# Fitting an antibody to the surface of QslA

The surface this antibody covers is largely helical, with neighbouring loops and a little strand, and it mixes charged side chains with nonpolar ones. It belongs to QslA, the LasR-specific antiactivator of Pseudomonas.

Target sequence: MTNSNNLIVLPSNTHPVEIPAADGQPGLTLTWPIPTQPAADQGILLAESWLAGEADGYLWTRLVHGRIEHMDNWRRMAFEIGFLTRLQQRLGRMPE

Starting antibody Fv: VH: QVQLVQSGAEVKKPGSSVKVSCEASGVNLRIYIFSWVRQAPGQGLEWMGGIMPFRDTANYAQKFQGRVTITADGLTSTVYMELSRLRSEDTAVYFCARLKYVPKTDYYTLEIWGQGTMVTVSA VL: DIQMTQSPSSLSASVGDRVTITCRASQSIDSALNWYQQKPGKAPSLLIFSADDLASGVPSRFSGSGSGTDFTLTISSLQPEDFATYYCQQSYYEPWTFGQGTKVEIK

Modelled complex:
């Protein structure tokens, strides 16, 4: 038994969302009430595409337009987290 | 327009390994997702695993865990599947496929398929 | 693992017939159900995605329905090029799994 502040775990929060480490920055793992990994992965993919020059325009435009395509708020949040986490990882990488 | 072109048929002995290639001409692999599916003669389809190059991760069906390795080479725009410790029951046609994401449902589909690679395992 | 069971395993039908194939998931997969058509010696091709959406270029005689555990593929008027094997596949939870297939043969 680890020392945890949460003595009660809601049964609905059983679905992991994983964003891998990148560029020496730590990854992120969350649990939600519903499966959202594909939406999170699309967020990561959009950030990578934008950084690679495959997606043009301002960052916020991509985030907002990508977000509203998703079916519910859980997926929208997963997408946003994937996008912003990956972007921060790439921006926070060690100097050459 | 996009075509997935796989390597040619192979005949292998039990205990050996096979590495099948899947070339996605003119495609930046880092922004796409790929899977491998096999089909034994006269049998149905079986998903083996996939790769998300942008995550630097591959994931595998538990049945193949420890025997299958899926990799991507961005320089040649080629995805590979290697299956080790081959047995006669691994005789099958092996397909690569590129996935499509559907935002309204948050699920994937196997949209574009390679032509398949026959791998025959016999003594 | 989520088991996908198709019914029937095979059927014989004539050109012009209405054909119905069912697919049952061992647990709810929401609408994460795809249908593929495969002709002998060829790769599968995507027919229906998300249970009821037609893939690009697929004729309107094909339709899909269902959600949860019970899904149906319907061909409203069978054509000569539709004699093939049809597979359902769930993409809700890994490992993704296929039904055993339904072979549609000429009567």
């Amino acid at each position: 038994m680890t020392n945890s502040n949460n003595l009660i775990v809601l049964p609905s929060n059983t679905h992991p969302v994983e964003i891998p480490a990148a560029d020496g920055q730590p990854g992120l793992t969350l649990t939600w009430p519903i499966p959202t990994q594909p939406a999170a992965d699309q967020g990561i993919l959009l950030a990578e595409s934008w950084l690679a020059g495959e997606a043009d325009g301002y960052l916020w435009t991509r985030l907002v337009h990508g977000r509203i395509e998703h079916m519910d708020n859980w997926r929208r949040m997963a997408f946003e987290i994937g996008f912003l986490t990956r972007l921060q990882q790439r921006l926070g990488r060690m100097p050459e | 327009q996009v075509q997935l072109v796989q390597s040619g048929a192979e005949v292998k002995k039990p205990g050996s390994s096979v590495k099948v290639s899947c070339e996605a001409s003119g495609v930046n692999l880092r922004i796409y997702i790929f899977s491998w599916v096999r089909q034994a003669p006269g049998q149905g389809l079986e998903w083996m695993g996939g790769i998300m190059p942008f995550r630097d991760t591959a994931n595998y069906a538990q049945k193949f865990q420890g025997r299958v390795t899926i990799t991507a080479d961005g320089l040649t725009s080629t995805v590979y599947m290697e299956l080790s410790r081959l047995r006669s029951e691994d005789t099958a046609v092996y397909f690569c496929a590129r996935l499509k994401y559907v935002p309204k449902t948050d699920y994937y589909t196997l949209e574009i398929w390679g032509q398949g690679t026959m791998v025959t395992v016999s003594a | 693992d989520i088991q996908m069971t198709q019914s029937p395993s095979s059927l014989s039908a004539s050109v012009g017939d209405r054909v119905t194939i069912t697919c049952r998931a061992s647990q709810s997969i929401d609408s994460a159900l795809n249908w593929y058509q495969q002709k002998p010696g060829k790769a599968p091709s995507l027919l229906i995605f998300s249970a009821d959406d037609l893939a690009s270029g697929v004729p309107s005689r094909f339709s899909g329905s269902g959600s949860g555990t019970d899904f149906t593929l319907t061909i409203s008027s069978l054509q000569p090029e539709d004699f093939a094997t049809y597979y359902c596949q769930q993409s809700y939870y890994e490992p993704w799994t296929f039904g055993q297939g339904t072979k549609v043969e000429i009567k």

Each effect reflects how a computer model rates the interface, so structures and outcomes alike are computed rather than measured. Antibody residues carry HC (heavy chain) or LC (light chain) and are numbered sequentially along each chain; unmarked residues belong to QslA. Each design is made from the running best, initially the starting antibody.

## The heavy-chain loops

What happens when HC N28G removes a hydrogen bond to Glu54, and HC F54Y adds a hydroxyl to a ring lying against Asp41, Ile44 and Leu45? Predicted binding is weaker. HC Gly28 makes no lasting contact, though HC Tyr32 now bonds to Glu54. HC Tyr54 keeps the packing and hydrogen-bonds to Asp41, but loses a backbone bond to Arg86. HC Asp106 also loses its bond to Ala39, suggesting a wider shift in fit.

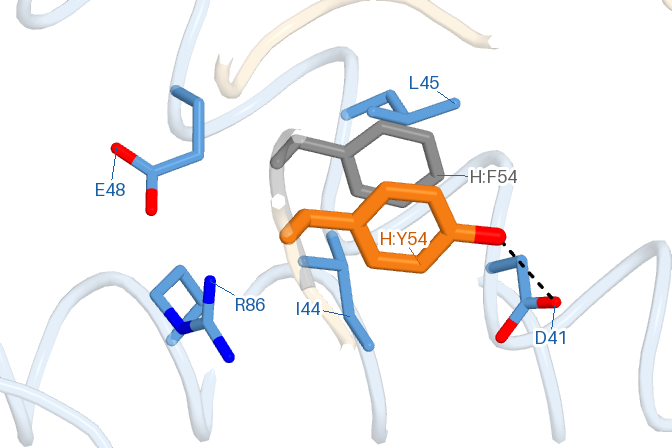
HC F54Y near Asp41, Ile44 and Leu45, with the old side chain gray, the new one orange and target residues blue. Throughout, dashed lines are the polar contacts of just the one model drawn; the text goes by what most predictions agree on, which may be fewer bonds.

Is there room for HC F54W, which enlarges that same ring, together with HC D106E, which lengthens an acid touching Pro38 and Ala39 and paired with Arg75? The predicted loss is large. No reliable bound structure emerges, so crowding at either site is only a possible explanation.

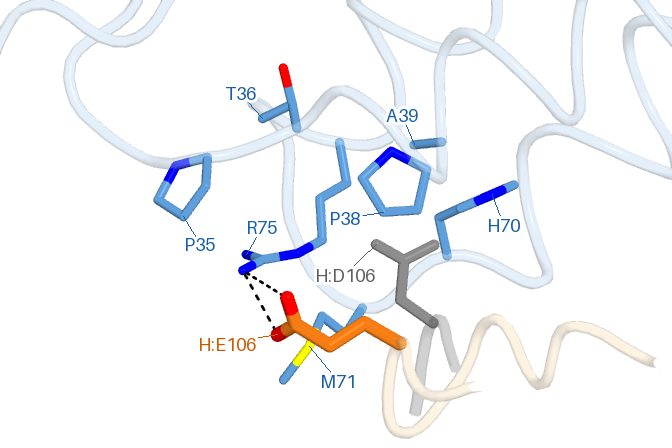
HC D106E beside Pro38, Ala39, His70 and Arg75.

How does the antibody fare with HC I31E, at a contact with Ser49, and HC R55S, replacing an arginine that meets Glu18 and Pro20 and forms a salt bridge with Asp41? The pair is predicted to be very damaging, and the antibody cannot be placed with confidence. Adding an acid while removing a base plausibly suits this acidic stretch poorly.

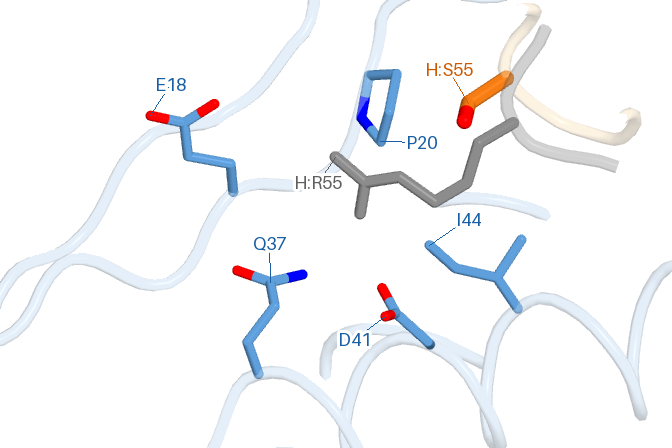
HC R55S with Glu18, Pro20 and Asp41.

Can amides serve in CDR-H3, with HC D106Q neutralizing the partner of Arg75 and HC Y108N replacing a tyrosine that rests on Pro38 and bonds to Gln42? Predicted binding is far weaker. The new contacts are uncertain, but glutamine cannot form a salt bridge and asparagine offers proline no ring, so either may contribute.

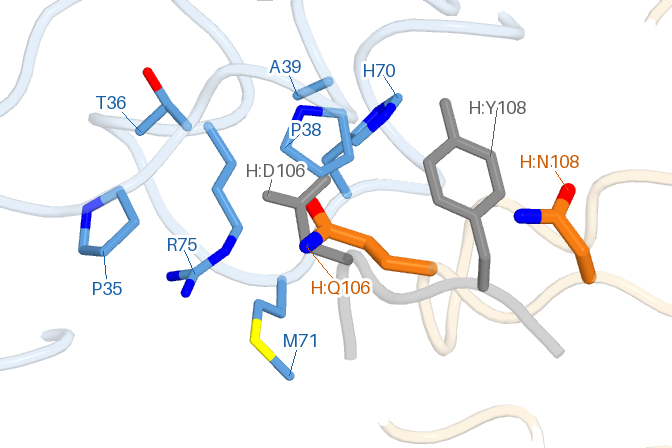
HC D106Q and HC Y108N around Pro38, Ala39 and Arg75.

What of HC N28I, which gives up the hydrogen bond to Glu54, combined with HC I31W, where isoleucine touches only Ser49? This is a predicted gain, and both mutations enter the running best. HC Ile28 merely grazes Glu54, while HC Trp31 spreads over Leu45, Glu48, Ser49, Ala52 and Glu54. The broad indole probably helps by burying more of the helix, although its effect is not isolated.

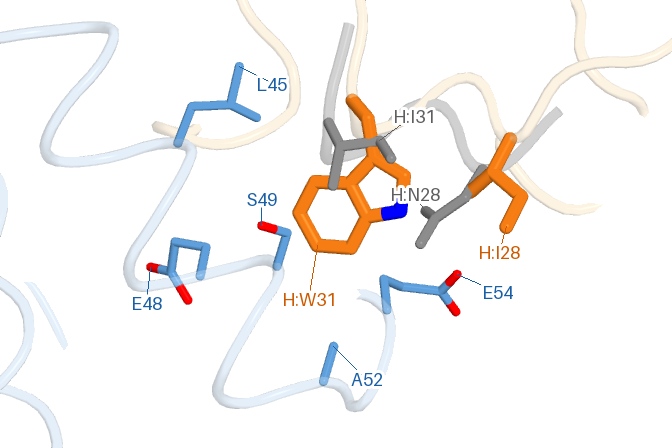
HC I31W and HC N28I along Leu45, Glu48, Ser49, Ala52 and Glu54.

## Along the Asp41 helix

How do smaller nonpolar residues do, with HC I33V trimming a faint contact with Gln42 and HC F54I replacing the ring over Asp41, Ile44 and Leu45? Together they are predicted to be harmful. HC Val33 has no stable partner, and HC Ile54 touches Glu48 instead of the original three residues. A branched side chain seems unable to cover the patch as a flat ring does.

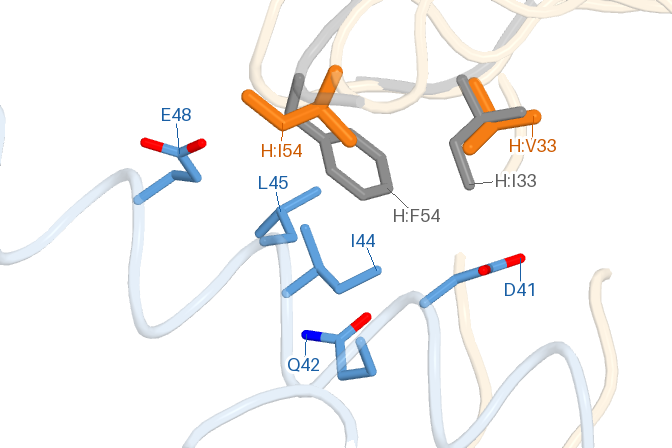
HC F54I and HC I33V near Asp41, Gln42, Leu45 and Glu48.

Does it matter if HC R55K changes the base facing Pro20 and Asp41, while HC V102S alters a residue with no regular target contact? Predicted binding is stronger, and this design becomes the running best. HC Lys55 keeps both contacts, including the salt bridge, and adds Ile44; HC Ser102 remains unengaged. Lysine's slender chain may fit this spot well, though serine could also act through the shape of its loop.

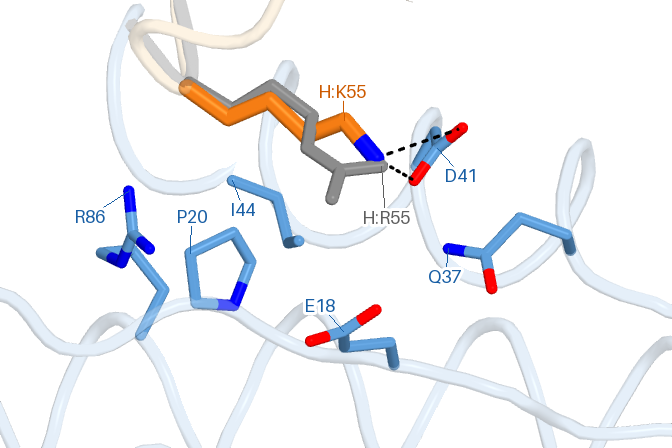
HC R55K among Pro20, Asp41 and Ile44.

What do more aromatics bring, when HC R30W replaces an arginine paired with Glu48 but close to the like-charged Arg90, and HC M52F replaces a methionine against Asp41? They bring a large predicted loss, with no trustworthy arrangement of the complex. Losing the salt bridge or forcing in rigid rings may outweigh any relief from repulsion.

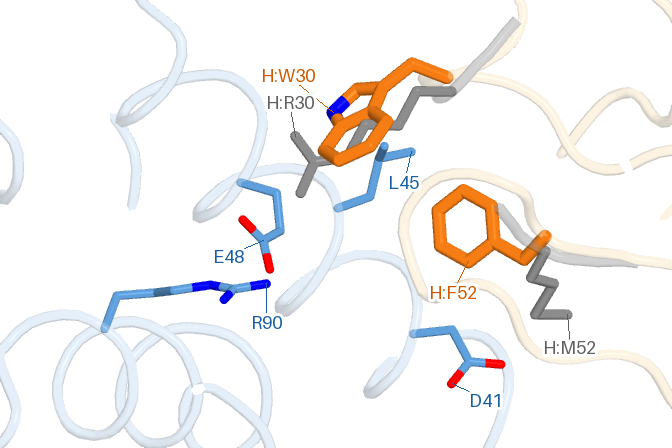
HC M52F and HC R30W, laid onto the earlier design's pose, near Asp41, Glu48 and Arg90.

What if HC I28F enlarges the residue grazing Glu54, and HC F54Y again adds a hydroxyl over Asp41, Ile44 and Leu45? Predicted binding is much weaker. Yet HC Phe28 lies against Glu54, and HC Tyr54 keeps its packing while bonding to the Asp41 backbone. These contacts do not explain the loss, although both designs with this tyrosine fare poorly.

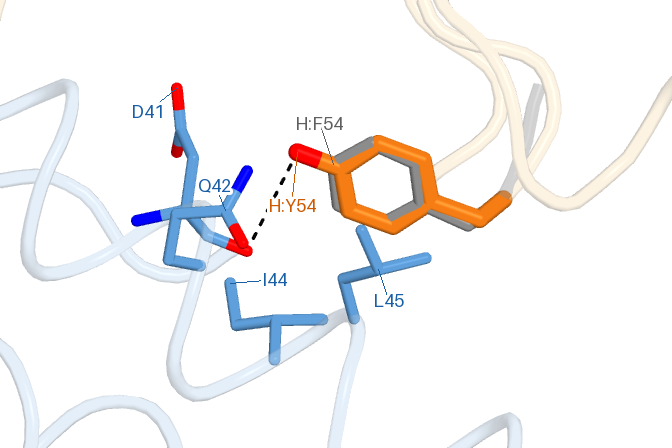
HC F54Y with Asp41, Gln42, Ile44 and Leu45.

## Around Pro35 and Pro38

Can HC Y108P stand in for the tyrosine touching Pro38 and Gln42, alongside HC L110M at a position with no settled contact? The combination is predicted to be severely damaging, leaving the binding geometry unresolved. Proline lacks the aromatic ring and hydroxyl and restricts the backbone, so it may distort CDR-H3.

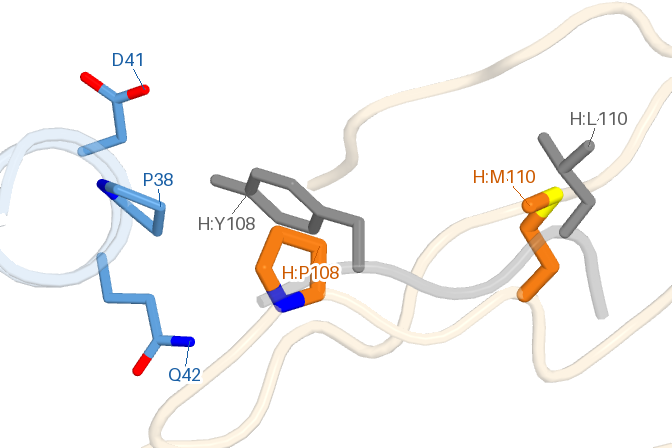
HC Y108P and HC L110M near Pro38, Asp41 and Gln42.

What follows when HC I28N restores asparagine where isoleucine brushes Glu54, and LC Y92V shrinks a residue resting on Pro35? The mutations are predicted to be helpful, and both join the running best. HC Asn28 also only brushes Glu54, and LC Val92 still meets Pro35. With the contacts so similar, the reason for the gain is unclear.

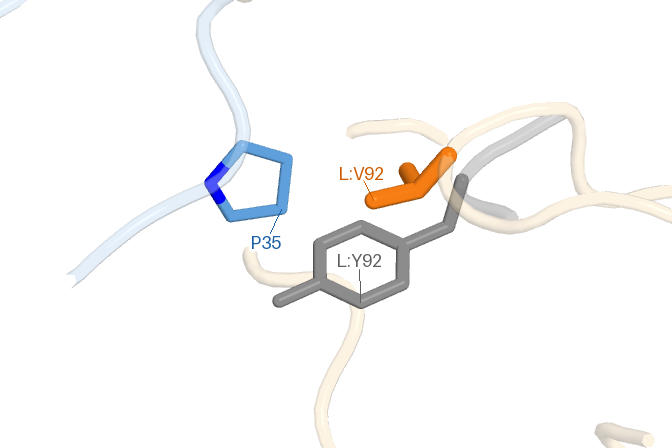
LC Y92V beside Pro35.

## The helix face and the loop at His70

How does the design respond to HC W31V, shrinking the ring that spans Leu45 to Glu54, plus HC K55R at the contact with Pro20, Asp41 and Ile44? Predicted binding weakens. HC Val31 loses Glu48 and Ala52, while HC Arg55 keeps lysine's partners and adds a salt bridge to Glu18. Some light-chain packing also disappears. The reduced coverage may cost more than the new polar contacts return.

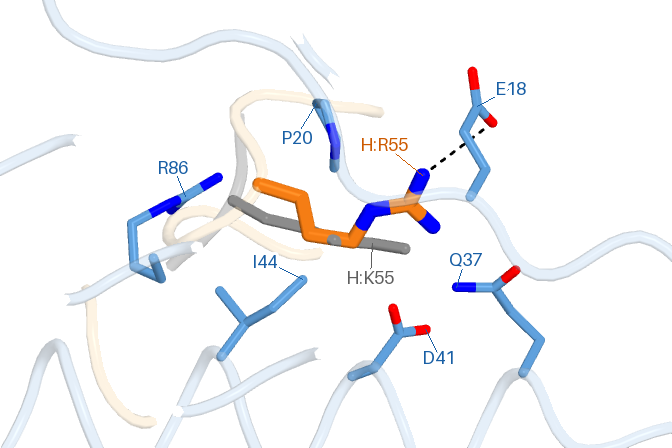
HC K55R with Glu18, Pro20, Asp41 and Ile44.

What is the effect of HC K55T, removing the charge paired with Asp41, and HC P103D, replacing a proline against Glu69? A large predicted loss follows. HC Thr55 retains Pro20 and Ile44 but lets go of Asp41, and HC Asp103 sits close to the negative Glu69. Lost attraction and added repulsion probably both count.

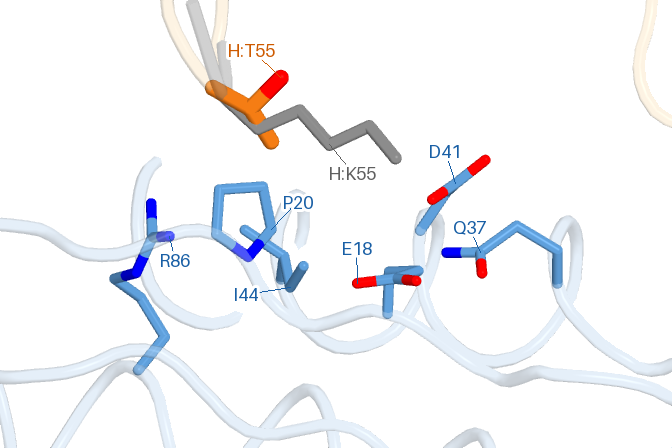
HC K55T near Pro20, Asp41 and Ile44.

What happens without two tyrosines, when HC Y101S removes one touching Pro38, Gln42 and His70, and LC Y93T removes one touching His15 and Pro35? The pair is predicted to be tolerated, with no clear change, and the running best stays as it is. Neither new residue holds a contact. However, HC Ser102 bonds to Glu69, HC Thr105 meets Gln42 and HC Asp106 bonds to His70, so CDR-H3 may compensate by rearranging, even as a few other contacts lapse.

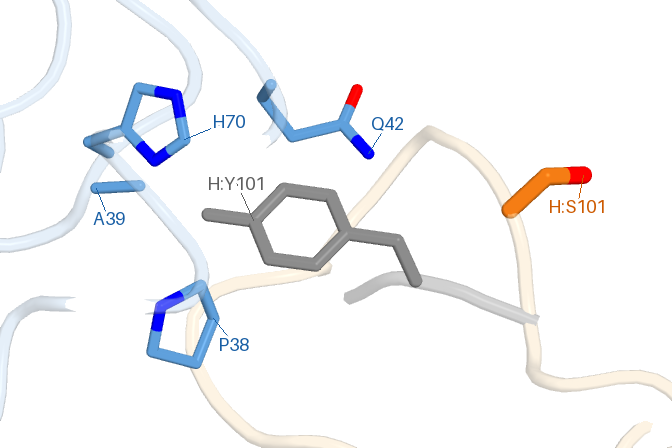
HC Y101S beside Pro38, Gln42 and His70.

How do neighbouring mutations combine, with HC F54I replacing the ring on Asp41, Ile44 and Leu45, and HC K55R changing the base on Pro20, Asp41 and Ile44? They are predicted to be very harmful. HC Ile54 touches Leu45 and Glu48, and HC Arg55 pairs with Glu18 and Asp41, but neither covers Ile44. The extra salt bridge apparently cannot replace the lost packing.

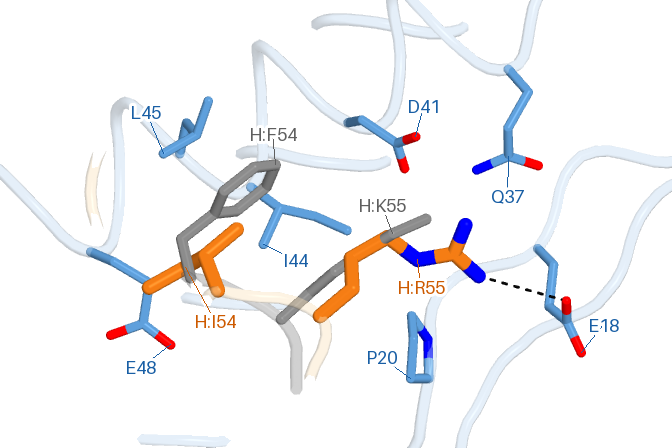
HC K55R and HC F54I with Glu18, Asp41, Ile44 and Leu45.

Can glutamine serve on both chains, through HC K55Q at the Asp41 salt bridge and LC Y93Q at the contact with His15 and Pro35? The result is a predicted loss. HC Gln55 keeps Pro20 and Ile44 but offers Asp41 only a hydrogen bond, while LC Gln93 and LC Val92 come away from Pro35. Since an earlier design tolerates losing LC Tyr93, the missing charge is the likelier cause.

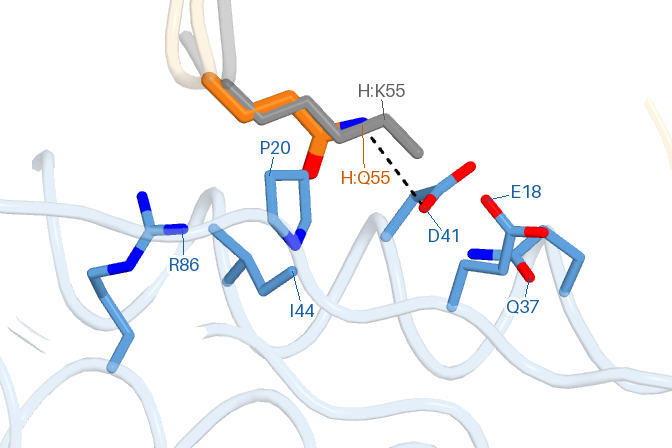
HC K55Q among Pro20, Asp41 and Ile44.

Do the hydroxyls matter when HC Y101F alters the tyrosine bonded to His70 and HC Y108F alters its fellow ring on Pro38? Predicted binding is weaker without them. Both rings stay on Pro38, and HC Phe101 touches Gln42 and His70 without the hydrogen bond. That bond may matter while a ring occupies the site, whereas the serine design finds another way to bond to His70.

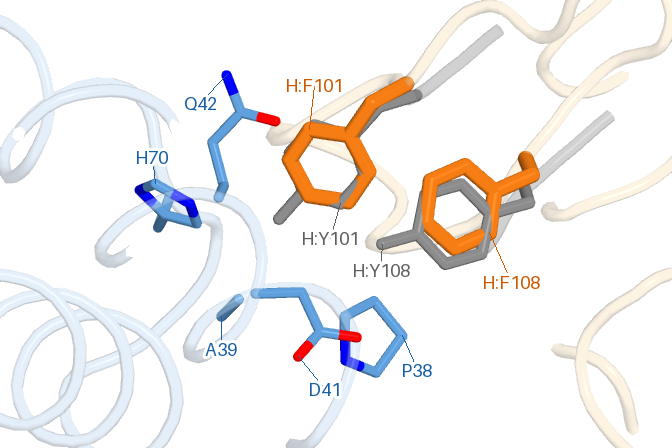
HC Y101F and HC Y108F around Pro38, Gln42 and His70.

What comes of HC W31I, reducing the side chain spread from Leu45 to Glu54, with HC D106G, removing the one that meets Pro38, Ala39 and Arg75? This design is predicted to be damaging. HC Ile31 misses Glu48 and Ala52, HC Gly106 scarcely reaches Pro38 and Arg75, and HC Arg30 loses its salt bridge. Thinner packing and lost charge pairs probably share the blame.

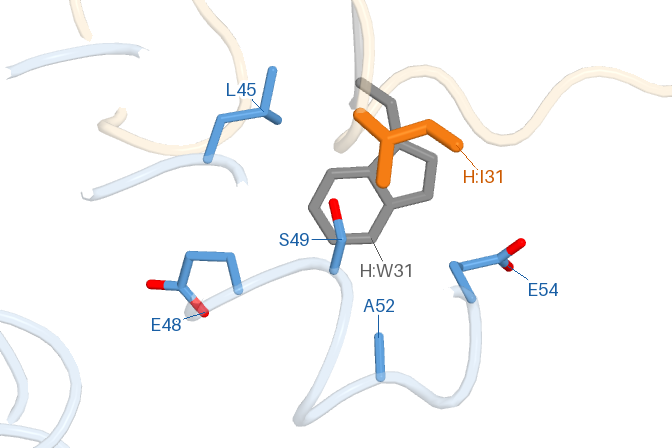
HC W31I along Leu45, Glu48, Ser49, Ala52 and Glu54.

## The whole interface

The best design overall carries HC I31W, HC R55K, HC V102S and LC Y92V, with HC Asn28 restored. Its interface is confidently modelled, and its predicted binding is far stronger than that of the starting antibody.

Final sequence: VH: QVQLVQSGAEVKKPGSSVKVSCEASGVNLRWYIFSWVRQAPGQGLEWMGGIMPFKDTANYAQKFQGRVTITADGLTSTVYMELSRLRSEDTAVYFCARLKYSPKTDYYTLEIWGQGTMVTVSA VL: DIQMTQSPSSLSASVGDRVTITCRASQSIDSALNWYQQKPGKAPSLLIFSADDLASGVPSRFSGSGSGTDFTLTISSLQPEDFATYYCQQSVYEPWTFGQGTKVEIK

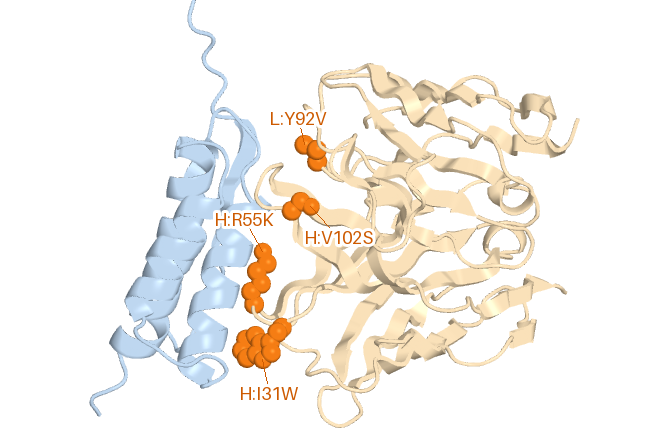
The final complex, with QslA pale blue, the antibody pale orange and side chains that differ from the start as orange spheres.

Because the mutations come in pairs, preferences at single positions remain inferences. Along the helix, the predictions favor a broad tryptophan at HC 31 covering Leu45 to Glu54, and phenylalanine at HC 54 over Asp41, Ile44 and Leu45. They also favor matched charges: lysine at HC 55 for Asp41, arginine at HC 30 for Glu48, and aspartate at HC 106 for Arg75. HC Met52 and HC Tyr108 supply further packing. A compact valine suffices at LC 92, and HC Tyr101 and LC Tyr93 can give way together to small polar residues.

The predictions disfavor designs that shrink HC Trp31, replace HC Phe54 or HC Tyr108, neutralize the salt bridges, or put an acid beside Glu69. On this surface, they favor keeping aromatic coverage and charge pairing intact over trading either for an extra polar contact.